# Designing a minibinder for a Methanogenium HEAT repeat protein

The target is a HEAT repeat domain-containing protein from Methanogenium, or possibly one domain of it.

Target sequence: MIPEKSVEEIIADLLSDDGVLRQSAESSLKDLPAEIVLPEISVLLRSPDKSIRKRGMELFCCIGCDAVPSLAVLMNDDEWIVRYRAVEALGIIGGDVAHSLLVEALQDSRDHVRYMAAKGLGLSSGIEAADAVAVLLDDENEFVRASSARALGQMNLMAYAPLIEGALQRENYEKTRAVMLEALINLGRDR

Starting binder: MTIEEFKKLFDKAEKKLLEDPGFTEEDLFEFISFMEEVVKKHPEFKEEYEKALKEFNKELNSQ

Co-folded model of the target and the binder:
């Protein structure tokens, strides 16, 4: 009988450049209790290495909806980088609970977190949140304004076209204006 | 940090972004945020930063 790998060894394999090791470790991860695995994945979000933080986010997504309670805690972390990755994972996982949490993140003090919350709602079709997302069309940060407009376009809600048009008339950052125009074109294409 | 070191930092980060075929909006957002934090700690770099940023945005928009 071959000894089973420790949680630490499984996590190390998940970070490996070797795709066979990563795939085997992903399979092993599914056999472990979530209460053992989730704390170890959470540590990855604090790494000074961006690629390790991104990998940690992806591992939360692999666990799926069972990760949502842990991500809800992490989206209130003192470190905005941790909140950012938690919000990103919630946007990929999706579902009603995740969408409610993403709406909370639309009011985060950090512009990067607000940006990612709006992105997640757009990509996961969190259409119930459209009014909350539309508030960010007037955000102080140009990337957040762009993310808001893009999300509304992705939700395919024609009722919000006038709000995007109004925001476009006020918008001075060319990259953000381009995103707003693209959102309006996409809405017009779908009629 | 000196202004010459700041210019090299900006140029290095800019070059990495413009040459990266996988360059994303998140990458741009991170670049801008990082440079603004440096300028916040070194207000004497603000004019040079604004000049460099204006030129960078022109290059970005021409693509």
């Amino acid at each position: 009988m071959i000894p089973e790998k420790s949680v630490e060894e499984i996590i190390a394999d998940l970070l490996s450049d070797d795709g066979v090791l990563r795939q085997s470790a992903e399979s092993s991860l599914k056999d472990l209790p979530a209460e053992i695995v989730l704390p170890e994945i959470s540590v990855l979000l604090r790494s000074p290495d961006k690629s390790i933080r991104k990998r940690g986010m992806e591992l939360f997504c692999c666990i799926g909806c069972d990760a949502v309670p842990s991500l809800a805690v992490l989206m209130n972390d003192d470190e905005w980088i941790v909140r950012y990755r938690a919000v990103e994972a919630l946007g990929i996982i999706g579902g009603d609970v995740a969408h409610s949490l993403l709406v909370e993140a639309l009011q985060d003090s950090r512009d990067h977190v607000r940006y990612m919350a709006a992105k997640g709602l757009g990509l996961s079709s969190g259409i119930e949140a459209a009014d909350a997302v539309a508030v960010l069309l007037d955000d102080e940060n140009e990337f957040v304004r762009a993310s808001s407009a893009r999300a509304l376009g992705q939700m395919n809600l024609m009722a919000y076209a006038p709000l995007i048009e109004g925001a476009l008339q006020r918008e001075n950052y060319e990259k953000t204006r381009a995103v707003m125009l693209e959102a309006l074109i996409n809405l017009g294409r779908d009629r | 940090m000196t202004i010459e070191e700041f210019k090299k930092l900006f140029d290095k980060a800019e070059k990495k972004l413009l040459e990266d075929p996988g360059f994303t909006e998140e990458d741009l957002f991170e670049f801008i945020s990082f440079m603004e934090e440096v300028v916040k700690k070194h207000p004497e770099f603000k004019e040079e930063y604004e000049k460099a940023l204006k030129e960078f945005n022109k290059e970005l928009n021409s693509q």

All structures and changes in binding described here are predictions, not measurements.

## Trial 1: L28H and E30V

The starting binder is the first incumbent, the best design so far. Its Leu28 rests against target Phe143, and its Glu30 forms a salt bridge with target Lys50. How do histidine and valine fare there?

Result: The variant scores far below the incumbent, with no reliable binding pose. Valine cannot pair with lysine and histidine is more polar than leucine, so either swap could be responsible.

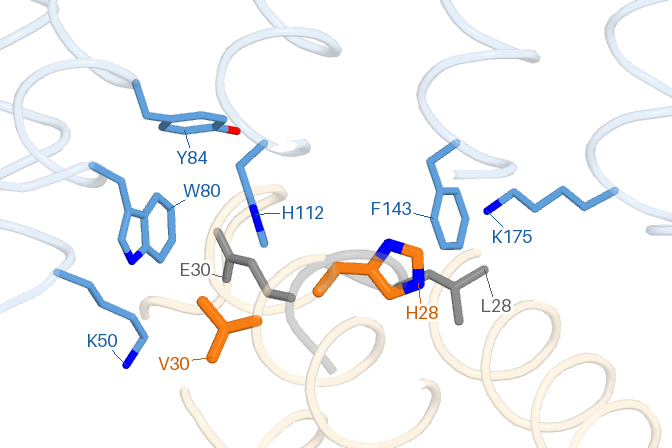
E30V and L28H near target Lys50 and Phe143, with old side chains gray, new ones orange and target residues blue. Each close-up shows one of several predicted models, with close polar atoms joined by dashes; the text follows the consensus of the predictions, so the two can differ.

## Trial 2: L28V and L60Y

Binder Leu28 touches target Phe143, while Leu60 lies against target Lys175. What follows from shrinking the first and making the second aromatic?

Result: The swaps are predicted to be tolerated, scoring about level with the incumbent, which stays. Val28 and Tyr60 keep the same partners, suggesting some latitude in size at both positions.

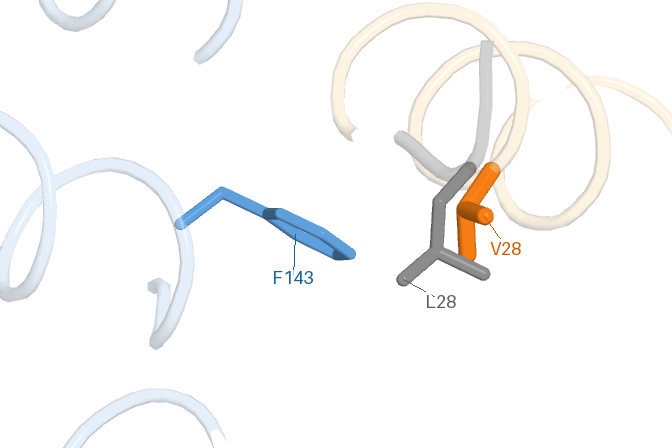
L28V beside target Phe143.

## Trial 3: L28A, I32L and N61A

Binder Leu28 and Ile32 both contact target Phe143, and Asn61 grazes target Glu174 and Lys175. What do two alanines and a leucine do?

Result: They are predicted to impair binding severely, and the binder's placement becomes uncertain. Shortening one hydrophobic side chain and reshaping the other may leave Phe143 poorly covered.

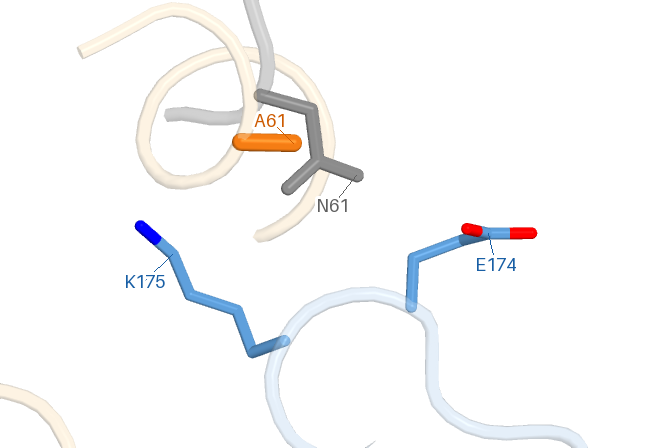
N61A overlaid on the earlier pose, near target Glu174 and Lys175.

## Trial 4: E25M and F29Y

Binder Glu25 hydrogen-bonds to target Tyr115, touches Phe143 and forms a salt bridge with Arg150. Binder Phe29 nestles among target Asp111, His112, Tyr115, Asn141 and Phe143. How do methionine and tyrosine compare?

Result: They are expected to reduce affinity sharply, and no convincing complex emerges. Methionine lacks the charge to pair with Arg150, and tyrosine's hydroxyl may crowd the ring's site.

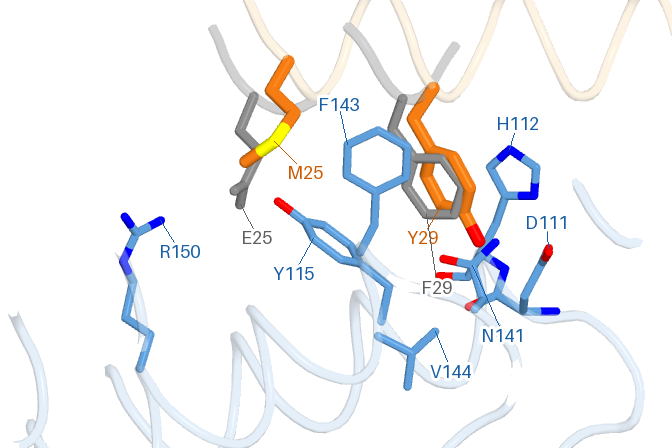
F29Y and E25M near target His112, Tyr115, Phe143 and Arg150.

## Trial 5: E25L, F29Y and L60F

Binder Glu25 pairs with target Arg150, Phe29 sits by target His112 and Tyr115, and Leu60 meets target Lys175. What happens with leucine, tyrosine and phenylalanine, respectively?

Result: This variant scores far below the incumbent and has no dependable pose. A ring at position 60 was tolerated in trial 2, so suspicion falls on the lost carboxylate or the added hydroxyl.

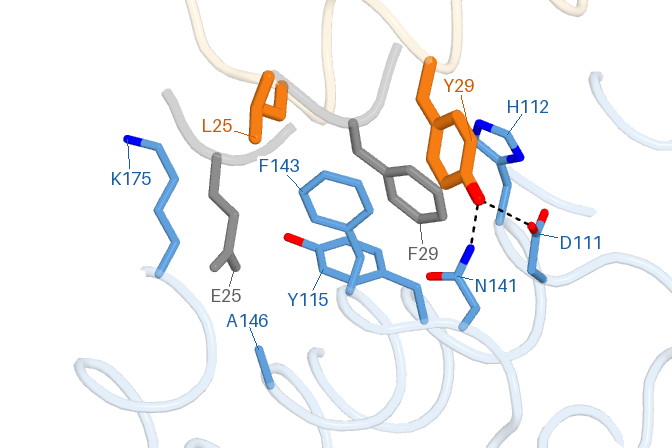
F29Y and E25L near target His112, Tyr115 and Phe143.

## Trial 6: E25R, L60V and N61Y

Binder Glu25 faces target Arg150, while Leu60 and, faintly, Asn61 touch target Lys175. What comes of reversing the charge and resizing the other two?

Result: The combination is predicted to be very damaging, leaving the pose unresolved. Arg25 would plausibly repel Arg150, though the other swaps may contribute.

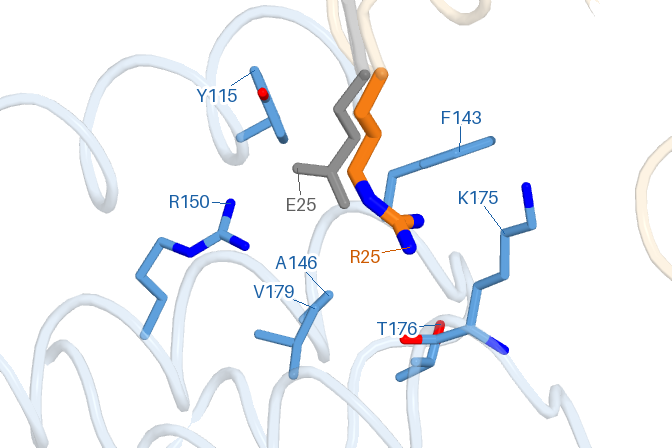
E25R near target Tyr115, Phe143 and Arg150.

## Trial 7: L28I and S33Q

Binder Leu28 leans on target Phe143, and Ser33 hydrogen-bonds to target His112. How do isoleucine and glutamine serve?

Result: The pair scores far below the incumbent, without a credible docking arrangement. Since the similarly branched valine was tolerated at position 28, the likelier cause is glutamine being too long for serine's place.

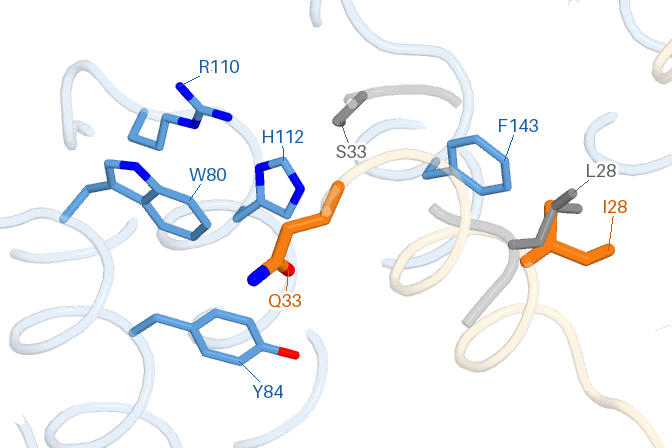
S33Q and L28I near target His112 and Phe143.

## Trial 8: E14A and N61A

Binder Glu14, in the first helix, has no lasting target contact, and Asn61 only brushes target Glu174 and Lys175. What does alanine at both positions do?

Result: It is predicted to improve binding, and this variant becomes the incumbent. Neither alanine touches the target consistently, although binder Glu37 gains a salt bridge with target Arg110. The effect may be indirect, perhaps through alanine's preference for helices. N61A now looks an unlikely culprit in trial 3.

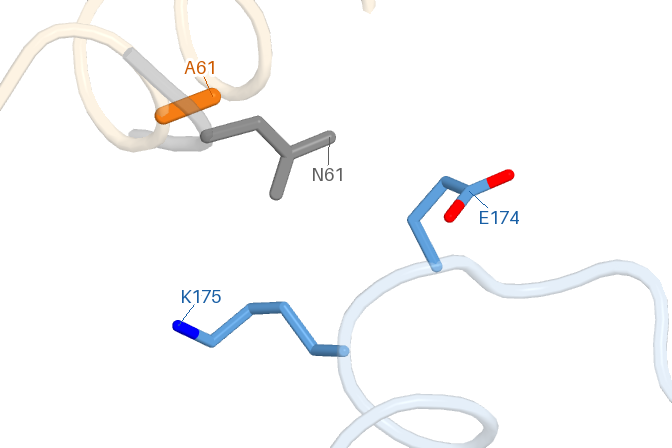
N61A near target Glu174 and Lys175.

## Trial 9: L28V, N57H and L60W

In the incumbent, Leu28 contacts target Phe143 and Lys175, Asn57 has no regular partner, and Leu60 touches Lys175. What do valine, histidine and tryptophan bring?

Result: The variant scores far above the incumbent and replaces it, carrying all three swaps forward. Val28 keeps Phe143, and Trp60 reaches both Phe143 and Lys175. His57 hydrogen-bonds to target Glu142 and lies against Tyr173 and Lys175.

Binder Leu53 now meets target Tyr173, and binder Lys58 and Ala61 meet Glu174, while the Glu37 salt bridge disappears. Broader engagement of the third helix probably explains the gain, but no swap can be credited alone.

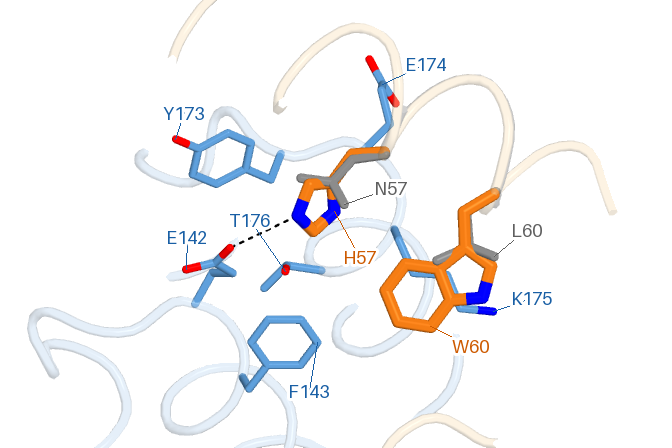
N57H and L60W near target Glu142, Phe143, Tyr173 and Lys175, with the old binder overlaid on the new pose.

## Trial 10: E25N and F29I

Binder Glu25 still links target Tyr115 and Arg150, and Phe29 sits among target His112, Tyr115 and Phe143. What is the effect of asparagine and isoleucine?

Result: A steep drop in affinity is expected, and no trustworthy pose is found. Asparagine is shorter and uncharged, while isoleucine probably cannot reproduce the ring's broad, flat contact.

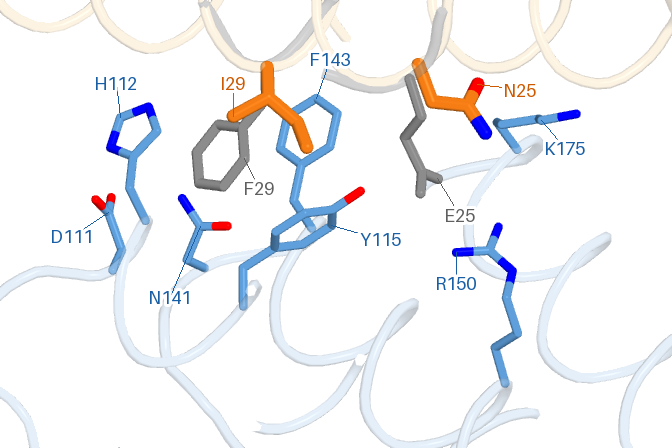
F29I and E25N overlaid on the earlier pose, near target Tyr115, Phe143 and Arg150.

## Trial 11: E30K, I32V and S33F

Binder Glu30, Ile32 and Ser33 engage target Lys50, Phe143 and His112, respectively. How does the second helix respond to lysine, valine and phenylalanine?

Result: The swaps are predicted to impair binding greatly, with no settled placement. Each is a plausible cause: Lys30 would face a like charge, Val32 offers less surface, and Phe33 trades a hydrogen bond for bulk.

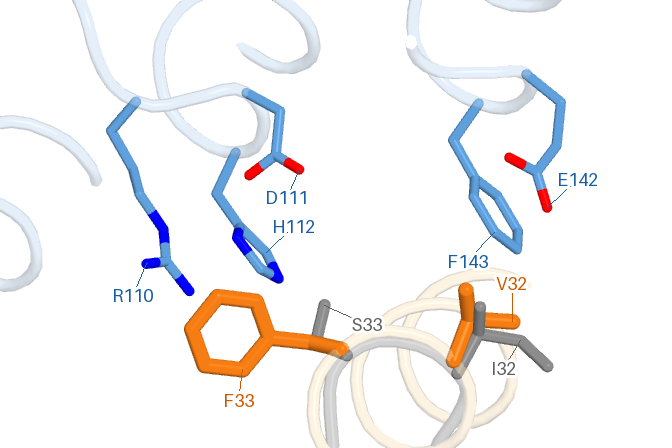
I32V and S33F overlaid on the earlier pose, near target His112 and Phe143.

## Trial 12: E25F and A61M

Binder Glu25 touches target Tyr115 and Phe143 while pairing with Arg150, and Ala61 lies against target Glu174 and Lys175. What do larger hydrophobic side chains do here?

Result: The design scores far below the incumbent, and its pose is doubtful. Aromatic neighbors may not compensate Phe25 for the lost polar bonds, and Met61 may be crowded.

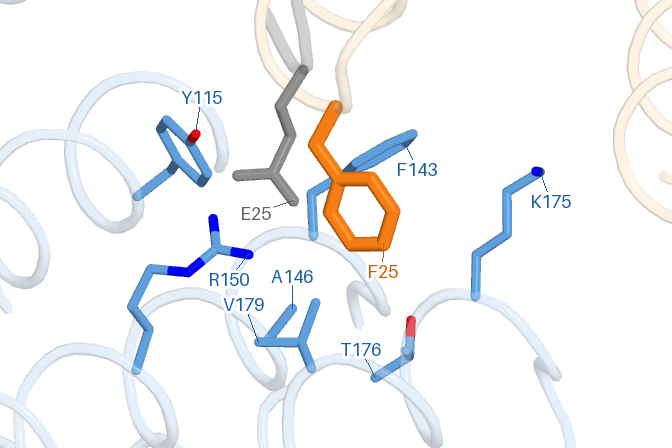
E25F near target Tyr115, Phe143 and Arg150.

## Trial 13: E25I, L53P and K54Q

Binder Glu25 bonds with target Tyr115 and Arg150, while Leu53 and Lys54 rest on target Tyr173. How do isoleucine, proline and glutamine fare?

Result: They are predicted to be highly damaging, and no clear binding mode remains. Besides the loss of the carboxylate, proline lacks a backbone hydrogen-bond donor and could disrupt the third helix.

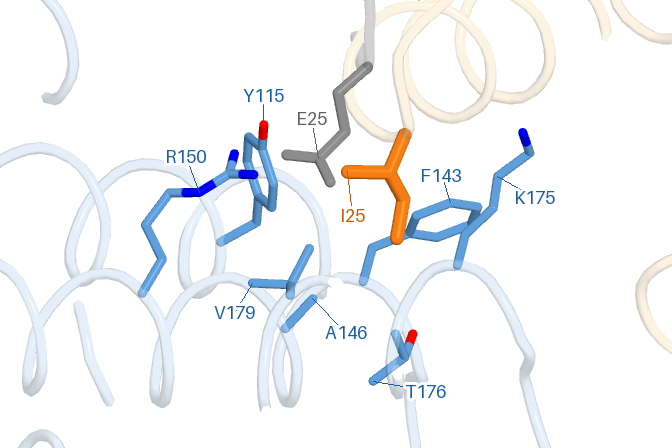
E25I near target Tyr115, Phe143 and Arg150.

## Trial 14: L53K and W60Y

Binder Leu53 contacts target Tyr173, and Trp60 spans target Phe143 and Lys175. What changes with a lysine and a smaller ring?

Result: The pair is expected to enhance affinity, and the variant takes over as incumbent. Lys53 keeps Tyr173 and adds a salt bridge with target Glu142, while binder Glu50 gains a hydrogen bond to Tyr173. Tyr60 retains Lys175, but both it and binder Glu25 lose touch with Phe143.

Lysine plausibly suits this spot because its hydrocarbon stem can lie along a ring while its tip reaches an acid. The two swaps are not tested separately on this incumbent.

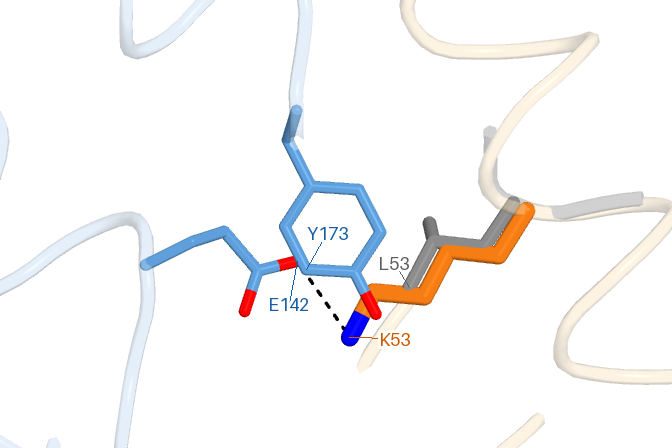
L53K near target Glu142 and Tyr173.

## Trial 15: E25Q and H57E

Binder Glu25 pairs with target Arg150, and His57 hydrogen-bonds to target Glu142 while touching Tyr173 and Lys175. What happens when position 25 loses its negative charge and position 57 gains one?

Result: The variant scores far below the incumbent and cannot be placed with confidence. Glutamine keeps glutamate's shape but cannot form the salt bridge, and Glu57 may repel Glu142.

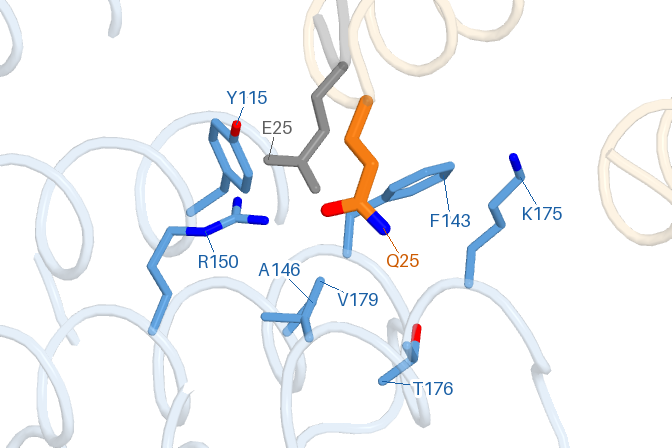
E25Q near target Tyr115 and Arg150.

## Trial 16: E25P, I32V and H57L

Binder Glu25 bonds with target Tyr115 and Arg150, Ile32 covers target Phe143, and His57 bonds with target Glu142. How do proline, valine and leucine compare?

Result: They are predicted to impair binding heavily, with no reliable pose. The likely cost is the loss of polar bonds from two helices at once, perhaps with looser packing at Phe143.

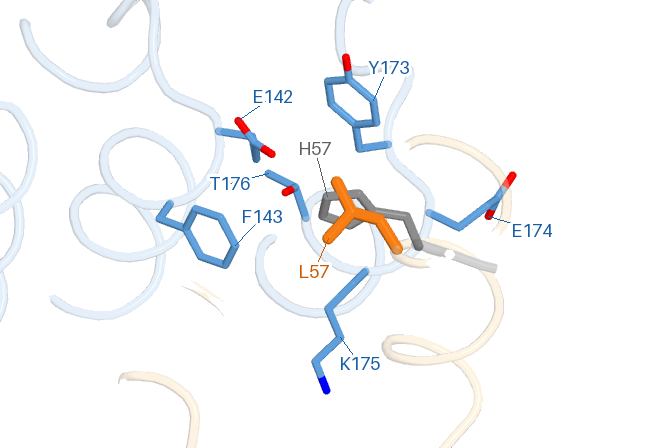
H57L overlaid on the earlier pose, near target Glu142, Tyr173 and Lys175.

## Trial 17: F29M, H57E and Y60Q

Binder Phe29 occupies the site running from target Asp111 to Asn141 and Phe143, His57 bonds with target Glu142, and Tyr60 touches target Lys175. What follows from replacing these rings with methionine, glutamate and glutamine?

Result: The design scores far below the incumbent, though it still has a modelled pose. Met29 keeps the old partners except Asn141, and Gln60 still meets Lys175. Glu57 loses Glu142 and Lys175 and only skims Tyr173.

Binder Ser33 loses its bond to target His112, and binder Glu50 and Lys54 let go of Tyr173. Repulsion between Glu57 and Glu142 could be loosening the third helix, but the swaps are not separated.

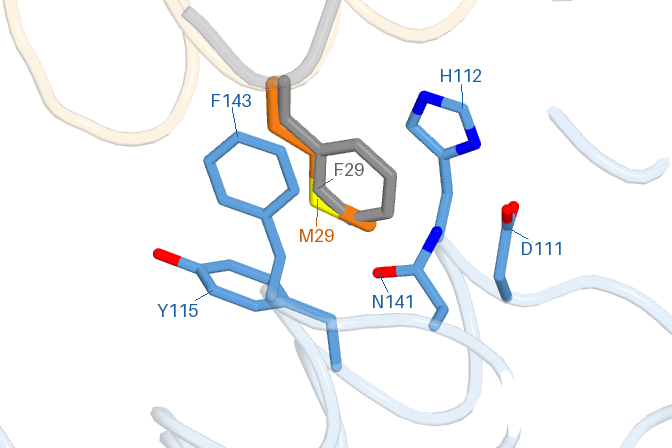
F29M near target His112, Tyr115, Asn141 and Phe143.

## Trial 18: F29K, I32V and K53L

Binder Phe29 and Ile32 both press on target Phe143, and Lys53 engages target Glu142 and Tyr173. What do lysine, valine and a return to leucine do?

Result: They are expected to reduce affinity drastically, leaving no convincing complex. Earlier incumbents carried Leu53, so the likelier causes are a charge in the ring's site and the smaller Val32.

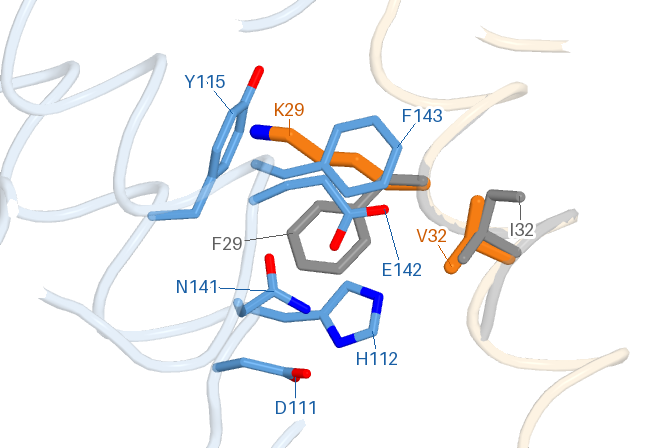
F29K and I32V overlaid on the earlier pose, near target His112, Tyr115 and Phe143.

## The final design

The best design comes from trial 14 and carries E14A, L28V, L53K, N57H, L60Y and N61A. It scores far above the starting binder, with a confidently predicted interface.

Final binder: MTIEEFKKLFDKAAKKLLEDPGFTEEDVFEFISFMEEVVKKHPEFKEEYEKAKKEFHKEYASQ

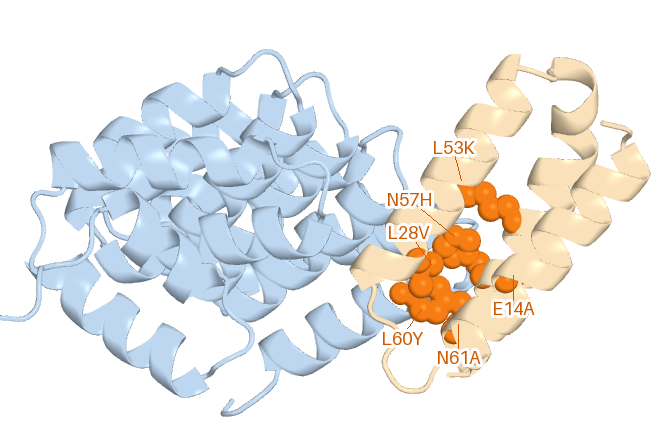
The final complex, with the target pale blue, the binder pale orange and side chains that differ from the start as orange spheres.

## What this target wants

On the binder's second helix, the predictions favor Phe29 among target His112, Tyr115 and Phe143, with hydrophobic Val28 and Ile32 covering Phe143. They favor acids facing the target's positive charges: Glu25 at Arg150, Glu30 at Lys50 and the unvaried Glu26 at Lys119. Small, polar Ser33 appears to suit target His112.

On the third helix, they favor Lys53 and His57, which each combine a polar bond to target Glu142 with packing against Tyr173. Binder Glu50 and Lys54 also engage Tyr173, and Lys58 and Ala61 meet target Glu174. Position 60, beside target Lys175, accepts leucine, tryptophan or tyrosine.

Every variant that replaces binder Glu25, Phe29, Glu30, Ile32, Ser33 or His57 scores far below its incumbent, although these swaps always come with others, so individual blame is an inference. The predictions argue for keeping those residues and for avoiding like charges across the interface, bulk at position 33 and proline within the third helix.